Scientist: A proline in a loop of the target, a STAS/SEC14 domain-containing protein from Sorangium, sits among aromatic side chains of the starting nanobody.

The target is: MLELLRNAHHTVTIDPVSQIARVTRSALPSESVAQFEELWMEVSRALDRVDRHRLCLLIDLRAAVGRNDPQFEAAMQRIRPPVMGRFRRVAILVRTTAGALQIQRHFREDGIDRMIGSDEARLLDYLREAPARVR

The starting binder is: QVQLQESGGGLVQAGGSLRLSCAASAAGITPNWLGWYRQAPGKERAAAAAASSEGILRAADSVKGRFTISRDNAKNTVYLQMNSLKPEDTAVYYCAAWVLTDYLRTYWGQGTQVTVSS

Backbone model:
Amino acid sequence: MLELLRNAHHTVTIDPVSQIARVTRSALPSESVAQFEELWMEVSRALDRVDRHRLCLLIDLRAAVGRNDPQFEAAMQRIRPPVMGRFRRVAILVRTTAGALQIQRHFREDGIDRMIGSDEARLLDYLREAPARVR
Amino acid sequence: QVQLQESGGGLVQAGGSLRLSCAASAAGITPNWLGWYRQAPGKERAAAAAASSEGILRAADSVKGRFTISRDNAKNTVYLQMNSLKPEDTAVYYCAAWVLTDYLRTYWGQGTQVTVSS
Repeated sequence: MLELLRNAHHTVTIDPVSQIARVTRSALPSESVAQFEELWMEVSRALDRVDRHRLCLLIDLRAAVGRNDPQFEAAMQRIRPPVMGRFRRVAILVRTTAGALQIQRHFREDGIDRMIGSDEARLLDYLREAPARVR
Repeated sequence: QVQLQESGGGLVQAGGSLRLSCAASAAGITPNWLGWYRQAPGKERAAAAAASSEGILRAADSVKGRFTISRDNAKNTVYLQMNSLKPEDTAVYYCAAWVLTDYLRTYWGQGTQVTVSS
């Protein structure tokens, strides 16, 4: 794994074999909405060090503590485009099916092609299912 | 600038072995990863194996146990030992280098043909 970022909240790695960028969120909660947004923008800057359109993205949120606060939901909407944009495909791995449905509700309006689920193998198959590639 | 020189491809009978080499020439740069991809006729290019500059080795499930990757950092060279070759291993094999500076860049070799006859 090639490591782009490691801090208390996020690890960002790239697997040259699968050509998947992985963002892993720890269980450590954010101290504020401002910190939450800043930490995700740090992830976005790390991902900007790579050619995103040649990679797929897996965001692993299984350890993350869920937040329902409208302020955190609004912040999540703001960070989604800079974090997830321009990848070939995006998958979001969550602990439970209920969590997947909650996140999916927010995604239907941003136009990003993605899959959300709790089955890592199925998500990895989705990311590896490439349409015919040109060189 | 990284240039990749592949060698060692060719024609071999099923059950045989080949060893591929890829030398990376890069002024003052050690690629973070060097590896091999392959493209069989009518198929997409897929990773076979890769080695990090720090000694981490990765291989695709399809070649585990048959292909062994090794890397010599002093020579910036990666080797792919291919044993127990099958006709399904017939492909163009491409060397690839991943170099992280302020931006991650991927470099490709021109490819070397491996043909496994039954």

Colleague: Every structure here, and every gain, loss or tie, is computed rather than measured.

Scientist: Take R58F, L100Y and D102R. The binder's CDR2 Arg58 forms a salt bridge with target Asp15 and touches Val17. In CDR3, Leu100 rests against target Leu4 and Arg49, and Asp102 grazes that arginine. What happens?

Colleague: The candidate ranks lower. Its placement is uncertain, so the lost salt bridge is only one possible cause.

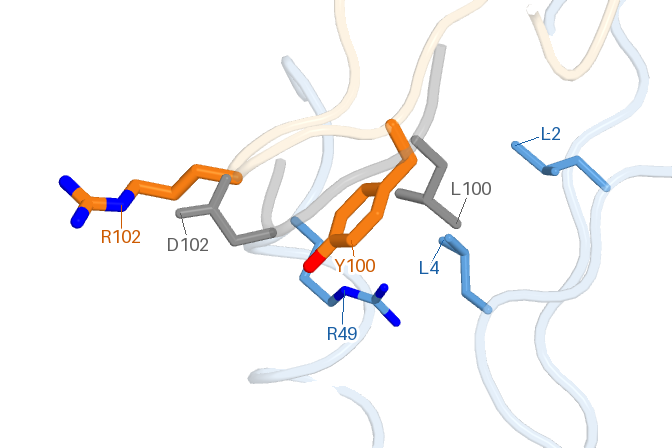
L100Y and D102R are overlaid on the parent's pose near target Leu2, Leu4 and Arg49, with old side chains gray, new ones orange and target residues blue. Here and below, any dashes link polar atoms that lie close in one sampled model; some don't hold up in repeat predictions, and the text doesn't count them.

Scientist: What about L100I, Y103K and L104I? Binder Tyr103 lies along target Arg49, Val50 and Asp51, hydrogen bonding to Asp51's backbone. Binder Leu104 touches target Leu2 and Val50 and shares a backbone hydrogen bond with Arg49.

Colleague: The modelled interaction gets weaker, with no reliable pose. Isoleucine branches near the backbone and might distort CDR3, but the changes can't be separated.

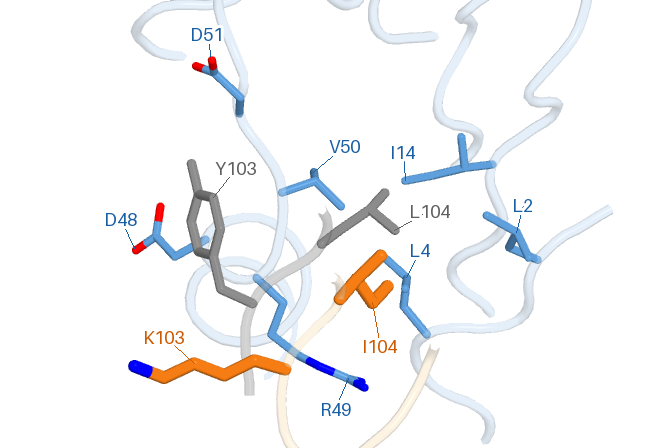
L104I and Y103K appear with target residues including Leu2, Arg49, Val50 and Asp51.

Scientist: And R58K with Y103S, replacing the partners of target Asp15 and Asp51?

Colleague: That ranks lower too, and its contacts are unclear. Lysine keeps the charge, so its shorter reach or the missing tyrosine ring may matter.

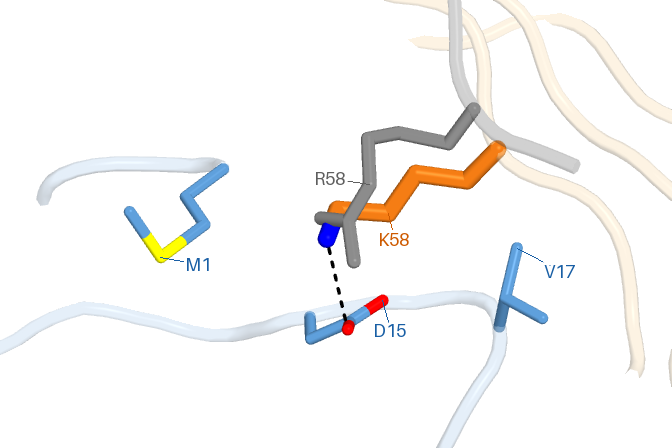
R58K is shown beside target Met1, Asp15 and Val17.

Scientist: Binder Ala50, in CDR2, only brushes target Val17. How does A50F fare?

Colleague: It ranks below the parent. No dependable structure emerges, but a ring may simply not fit there.

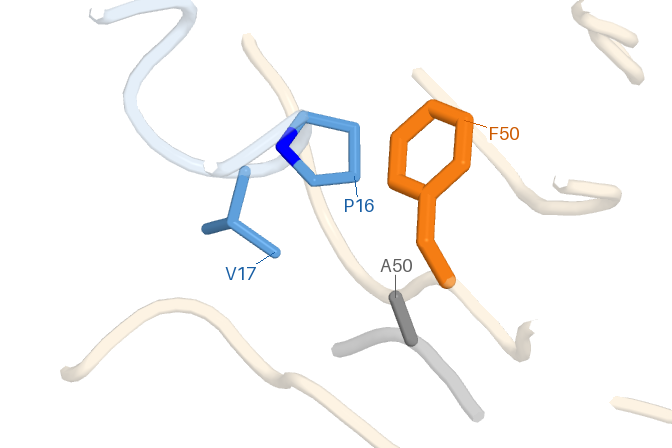
A50F is shown with target Pro16 and Val17.

Scientist: In CDR1, Trp33 covers target Met1, Leu2 and the loop proline, Pro16. What does W33V do?

Colleague: It weakens the modelled interaction. The geometry is too uncertain to explain why.

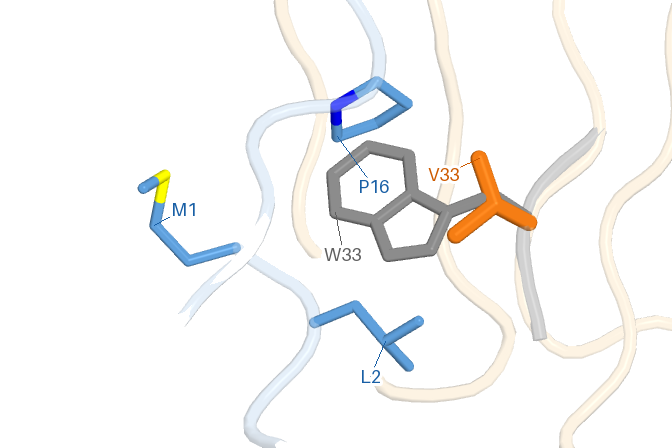
W33V is overlaid on the parent's pose near target Met1, Leu2 and Pro16.

Scientist: Suppose W33S and R58I replace both that tryptophan and the arginine paired with target Asp15?

Colleague: The ranking is about level, so the starting design remains the parent. With no trustworthy pose, I can't explain why this pair is tolerated when W33V isn't.

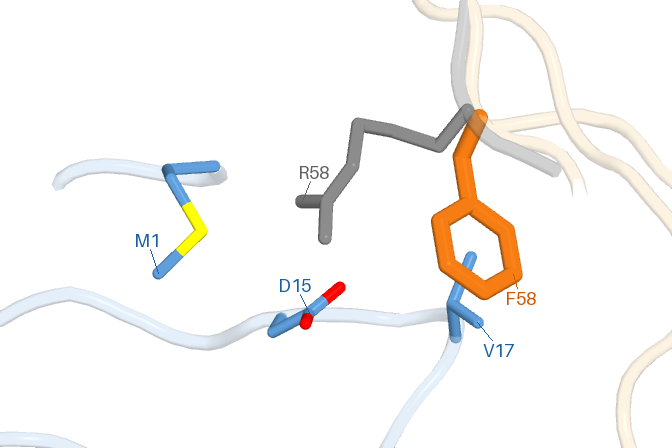
R58F is overlaid on the parent's pose near target Met1, Asp15 and Val17.

Scientist: I've skipped ahead: R58F with D102E comes before that pair. It replaces the partner of target Asp15 and the aspartate grazing target Arg49. Where does it fall?

Colleague: Lower than the parent, with its placement unresolved. Phenylalanine can't form the salt bridge, but neither can the isoleucine in the level W33S and R58I candidate, so that loss is an incomplete explanation.

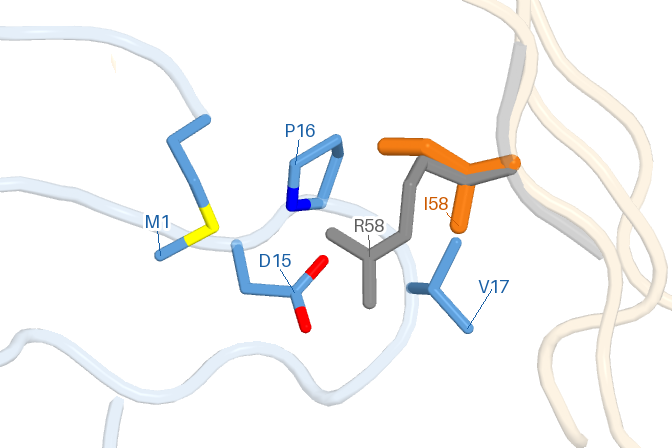
R58I is overlaid on the parent's pose near target Met1, Asp15, Pro16 and Val17.

Scientist: What of Y103R alone, replacing the ring that lies along target Arg49 to Asp51?

Colleague: This candidate ranks higher and becomes the parent. Binder Arg103 gives up the tyrosine's hold on target Val50 and Asp51 and hydrogen bonds to the backbone of Asp48. Its long, positive side chain plausibly suits that carbonyl and the acidic residues nearby.

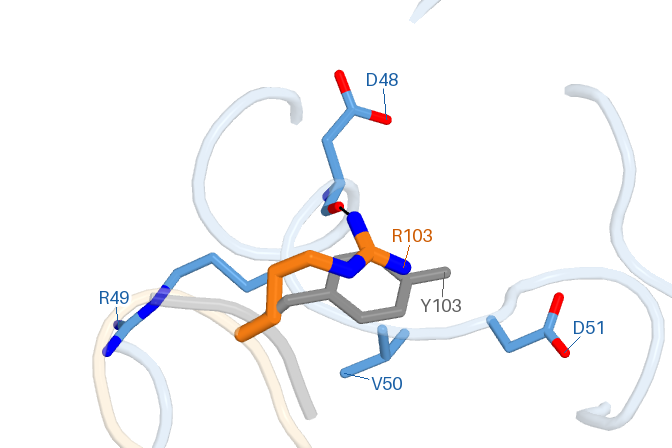
Y103R is shown with target Asp48, Arg49, Val50 and Asp51.

Scientist: Next are W33I, D102N and R105K. Binder Trp33 covers target Met1, Leu2 and Pro16, binder Asp102 skims target Arg49, and CDR3's Arg105 has no lasting contact. The result?

Colleague: The modelled interaction gets much stronger, and all three carry forward. Binder Ile33 keeps only target Pro16, while binder Asn102 makes a backbone hydrogen bond to target Arg49. The binder's Ala50 and Trp98 also gain contact with target Pro16 and Leu2, respectively. The surfaces may settle closer, though no single change can take the credit.

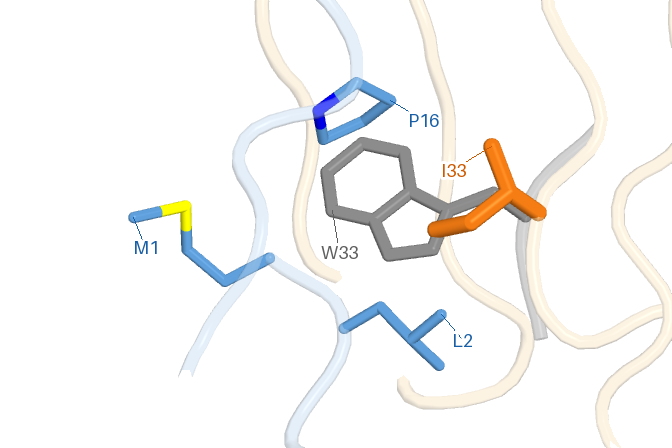
W33I is shown beside target Met1, Leu2 and Pro16.

Scientist: Binder Leu100 now touches target Leu2, Leu4 and Arg49. How does L100F compare?

Colleague: It ranks lower. Phenylalanine meets the same residues, but binder Trp98 loses target Leu2, suggesting that the ring disturbs neighboring packing.

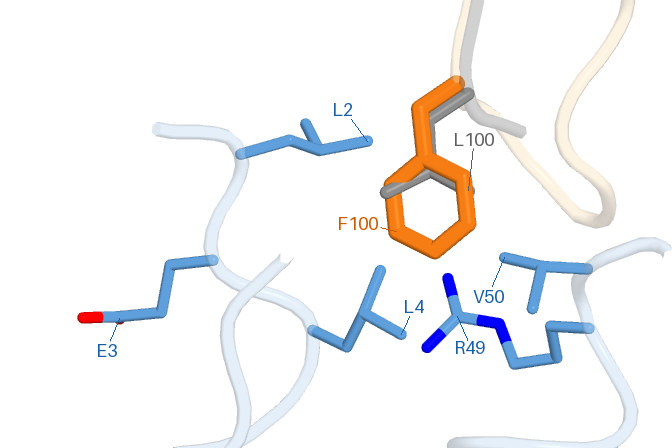
L100F appears among target Leu2, Glu3, Leu4, Arg49 and Val50.

Scientist: And L104V, where the leucine contacts target Leu2 and Val50 and bonds to Arg49's backbone?

Colleague: The modelled interaction weakens. Valine keeps the bond and target Val50, but both it and binder Trp98 lose target Leu2. It is probably too short to complete that hydrophobic cluster.

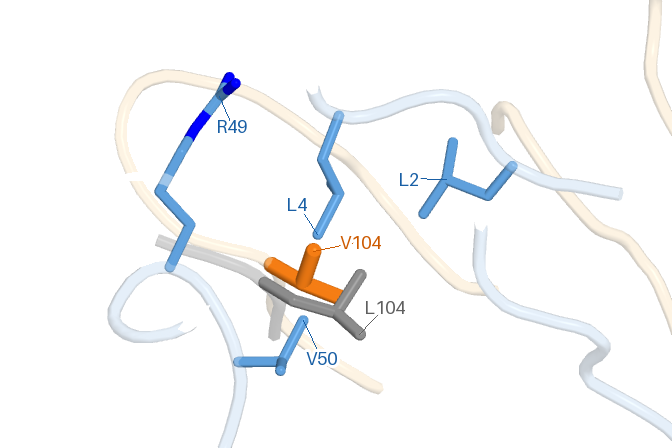
L104V is shown with target Leu2, Leu4, Arg49 and Val50.

Scientist: L57T in CDR2 and T106I in CDR3 replace residues with no persistent target contact. What follows?

Colleague: The candidate ranks higher and is the new parent. Neither new residue steadily touches the target, so contacts don't explain the gain. An effect on loop shape is possible.

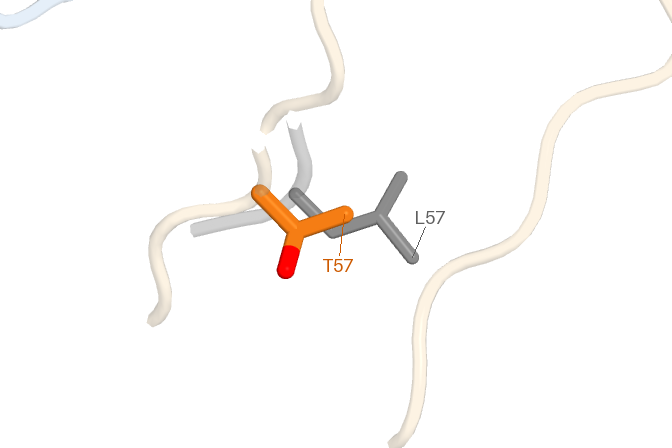
L57T is shown with no target residue near enough to draw.

Scientist: Consider I33W, R58N and K105R. Binder Ile33 sits on target Pro16, and Lys105 lacks a steady partner. Binder Arg58 now touches target Met1 as well as Asp15 and Val17.

Colleague: That ranks far lower. Tryptophan regains target Met1 and Leu2, but binder Ala50 loses target Pro16, and binder Trp98 loses target Leu2. Binder Asn58 keeps target Val17 and hydrogen bonds to Asp15, without the salt bridge. Restored bulk and lost charge may both contribute.

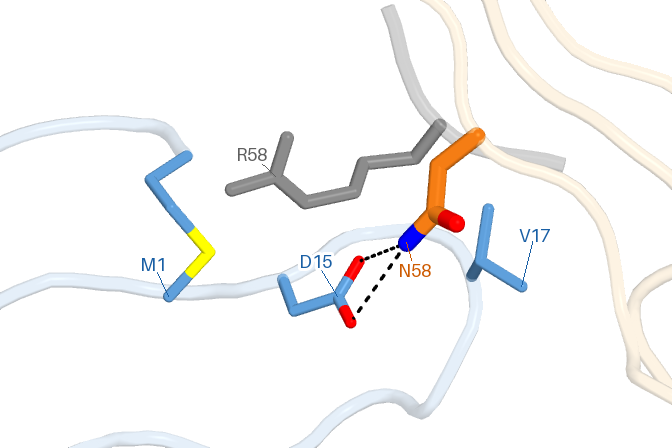
R58N is shown beside target Met1, Asp15 and Val17.

Scientist: How about I56F with L100I? CDR2's Ile56 just reaches target Met1, while binder Leu100 lies against target Leu2, Leu4 and Arg49.

Colleague: The modelled interaction is weaker than the parent's. Binder Phe56 finds no stable contact, and Ile100 keeps the leucine's partners. However, binder Arg58 loses target Met1, and binder Leu104 loses target Leu2, so either change may unsettle its neighbors.

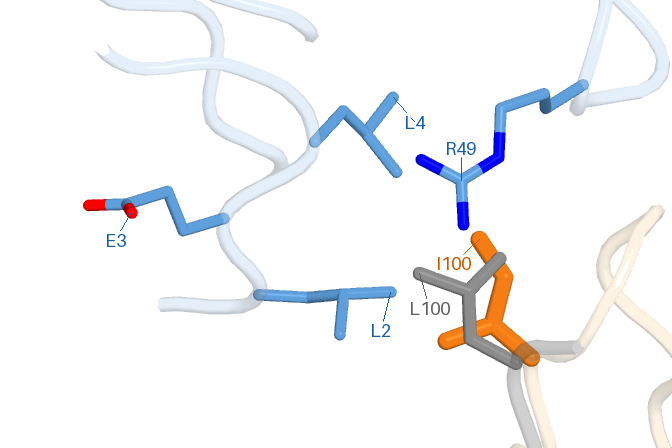
L100I appears with target Leu2, Glu3, Leu4 and Arg49.

Scientist: And I33L with T101I? Binder Ile33 touches target Pro16, and CDR3's Thr101 makes a backbone hydrogen bond to target Arg49.

Colleague: The pair ranks lower. Both contacts survive, though binder Arg58 slips off target Met1. Side-chain shape may matter, but the contacts say little more.

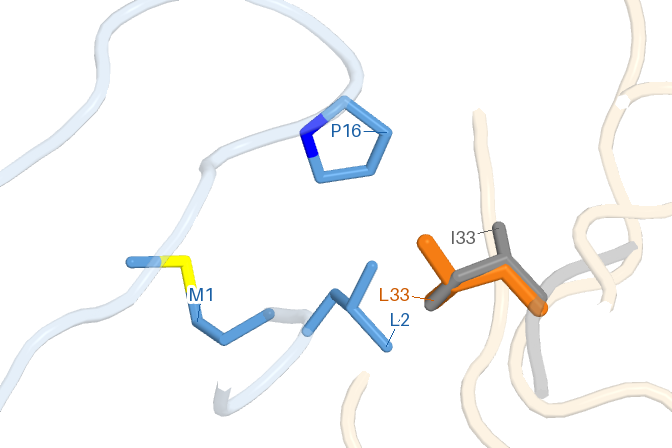
I33L is shown near target Met1, Leu2 and Pro16.

Scientist: What happens with R58Y and R103K? Binder Arg58 pairs with target Asp15, while binder Arg103 bonds to target Asp48's backbone and leans on Arg49.

Colleague: The modelled interaction gets much weaker. Tyrosine touches target Met1, Pro16 and Val17 and bonds to Met1's backbone, but loses Asp15. Lysine keeps target Arg49 and loses Asp48. The added contacts apparently can't replace the arginines' polar interactions.

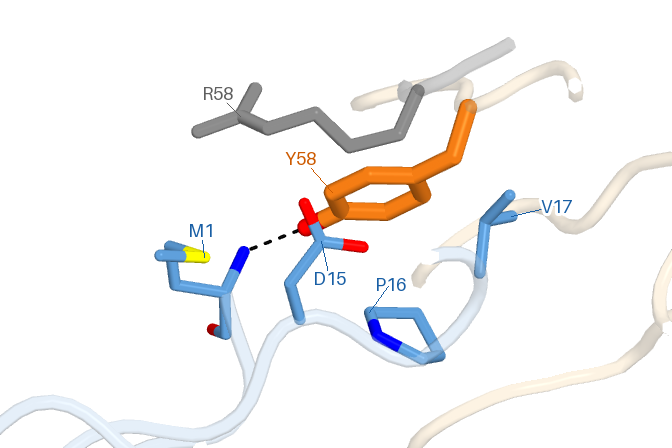
R58Y is shown with target Met1, Asp15, Pro16 and Val17.

Scientist: Which design is best overall?

Colleague: The one carrying W33I, L57T, D102N, Y103R, R105K and T106I. It ranks far higher than the start, and its interface is confidently predicted.

Its sequence is: QVQLQESGGGLVQAGGSLRLSCAASAAGITPNILGWYRQAPGKERAAAAAASSEGITRAADSVKGRFTISRDNAKNTVYLQMNSLKPEDTAVYYCAAWVLTNRLKIYWGQGTQVTVSS

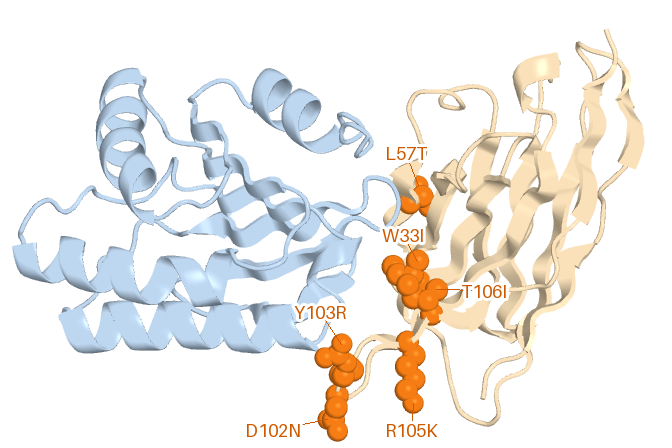
The final complex shows the target in pale blue and the binder in pale orange, with side chains that differ from the start as orange spheres.

Scientist: So what does this target want from a binder?

Colleague: Around target Pro16 and Val17, the predictions favor compact packing by binder Ile33, Ala47 and Ala50. Framework Tyr37 bonds to the proline's backbone, and binder Arg58 pairs with target Asp15. Target Leu2 suits a hydrophobic cluster of binder Trp98, Leu100 and Leu104. Binder positions 101, 102 and 104 make backbone hydrogen bonds to target Arg49, while arginine at 103 reaches target Asp48.

The predictions disfavor phenylalanine at binder positions 50 and 100, and valine at 33 and 104. They also favor keeping Arg58, although its replacements always come with other changes.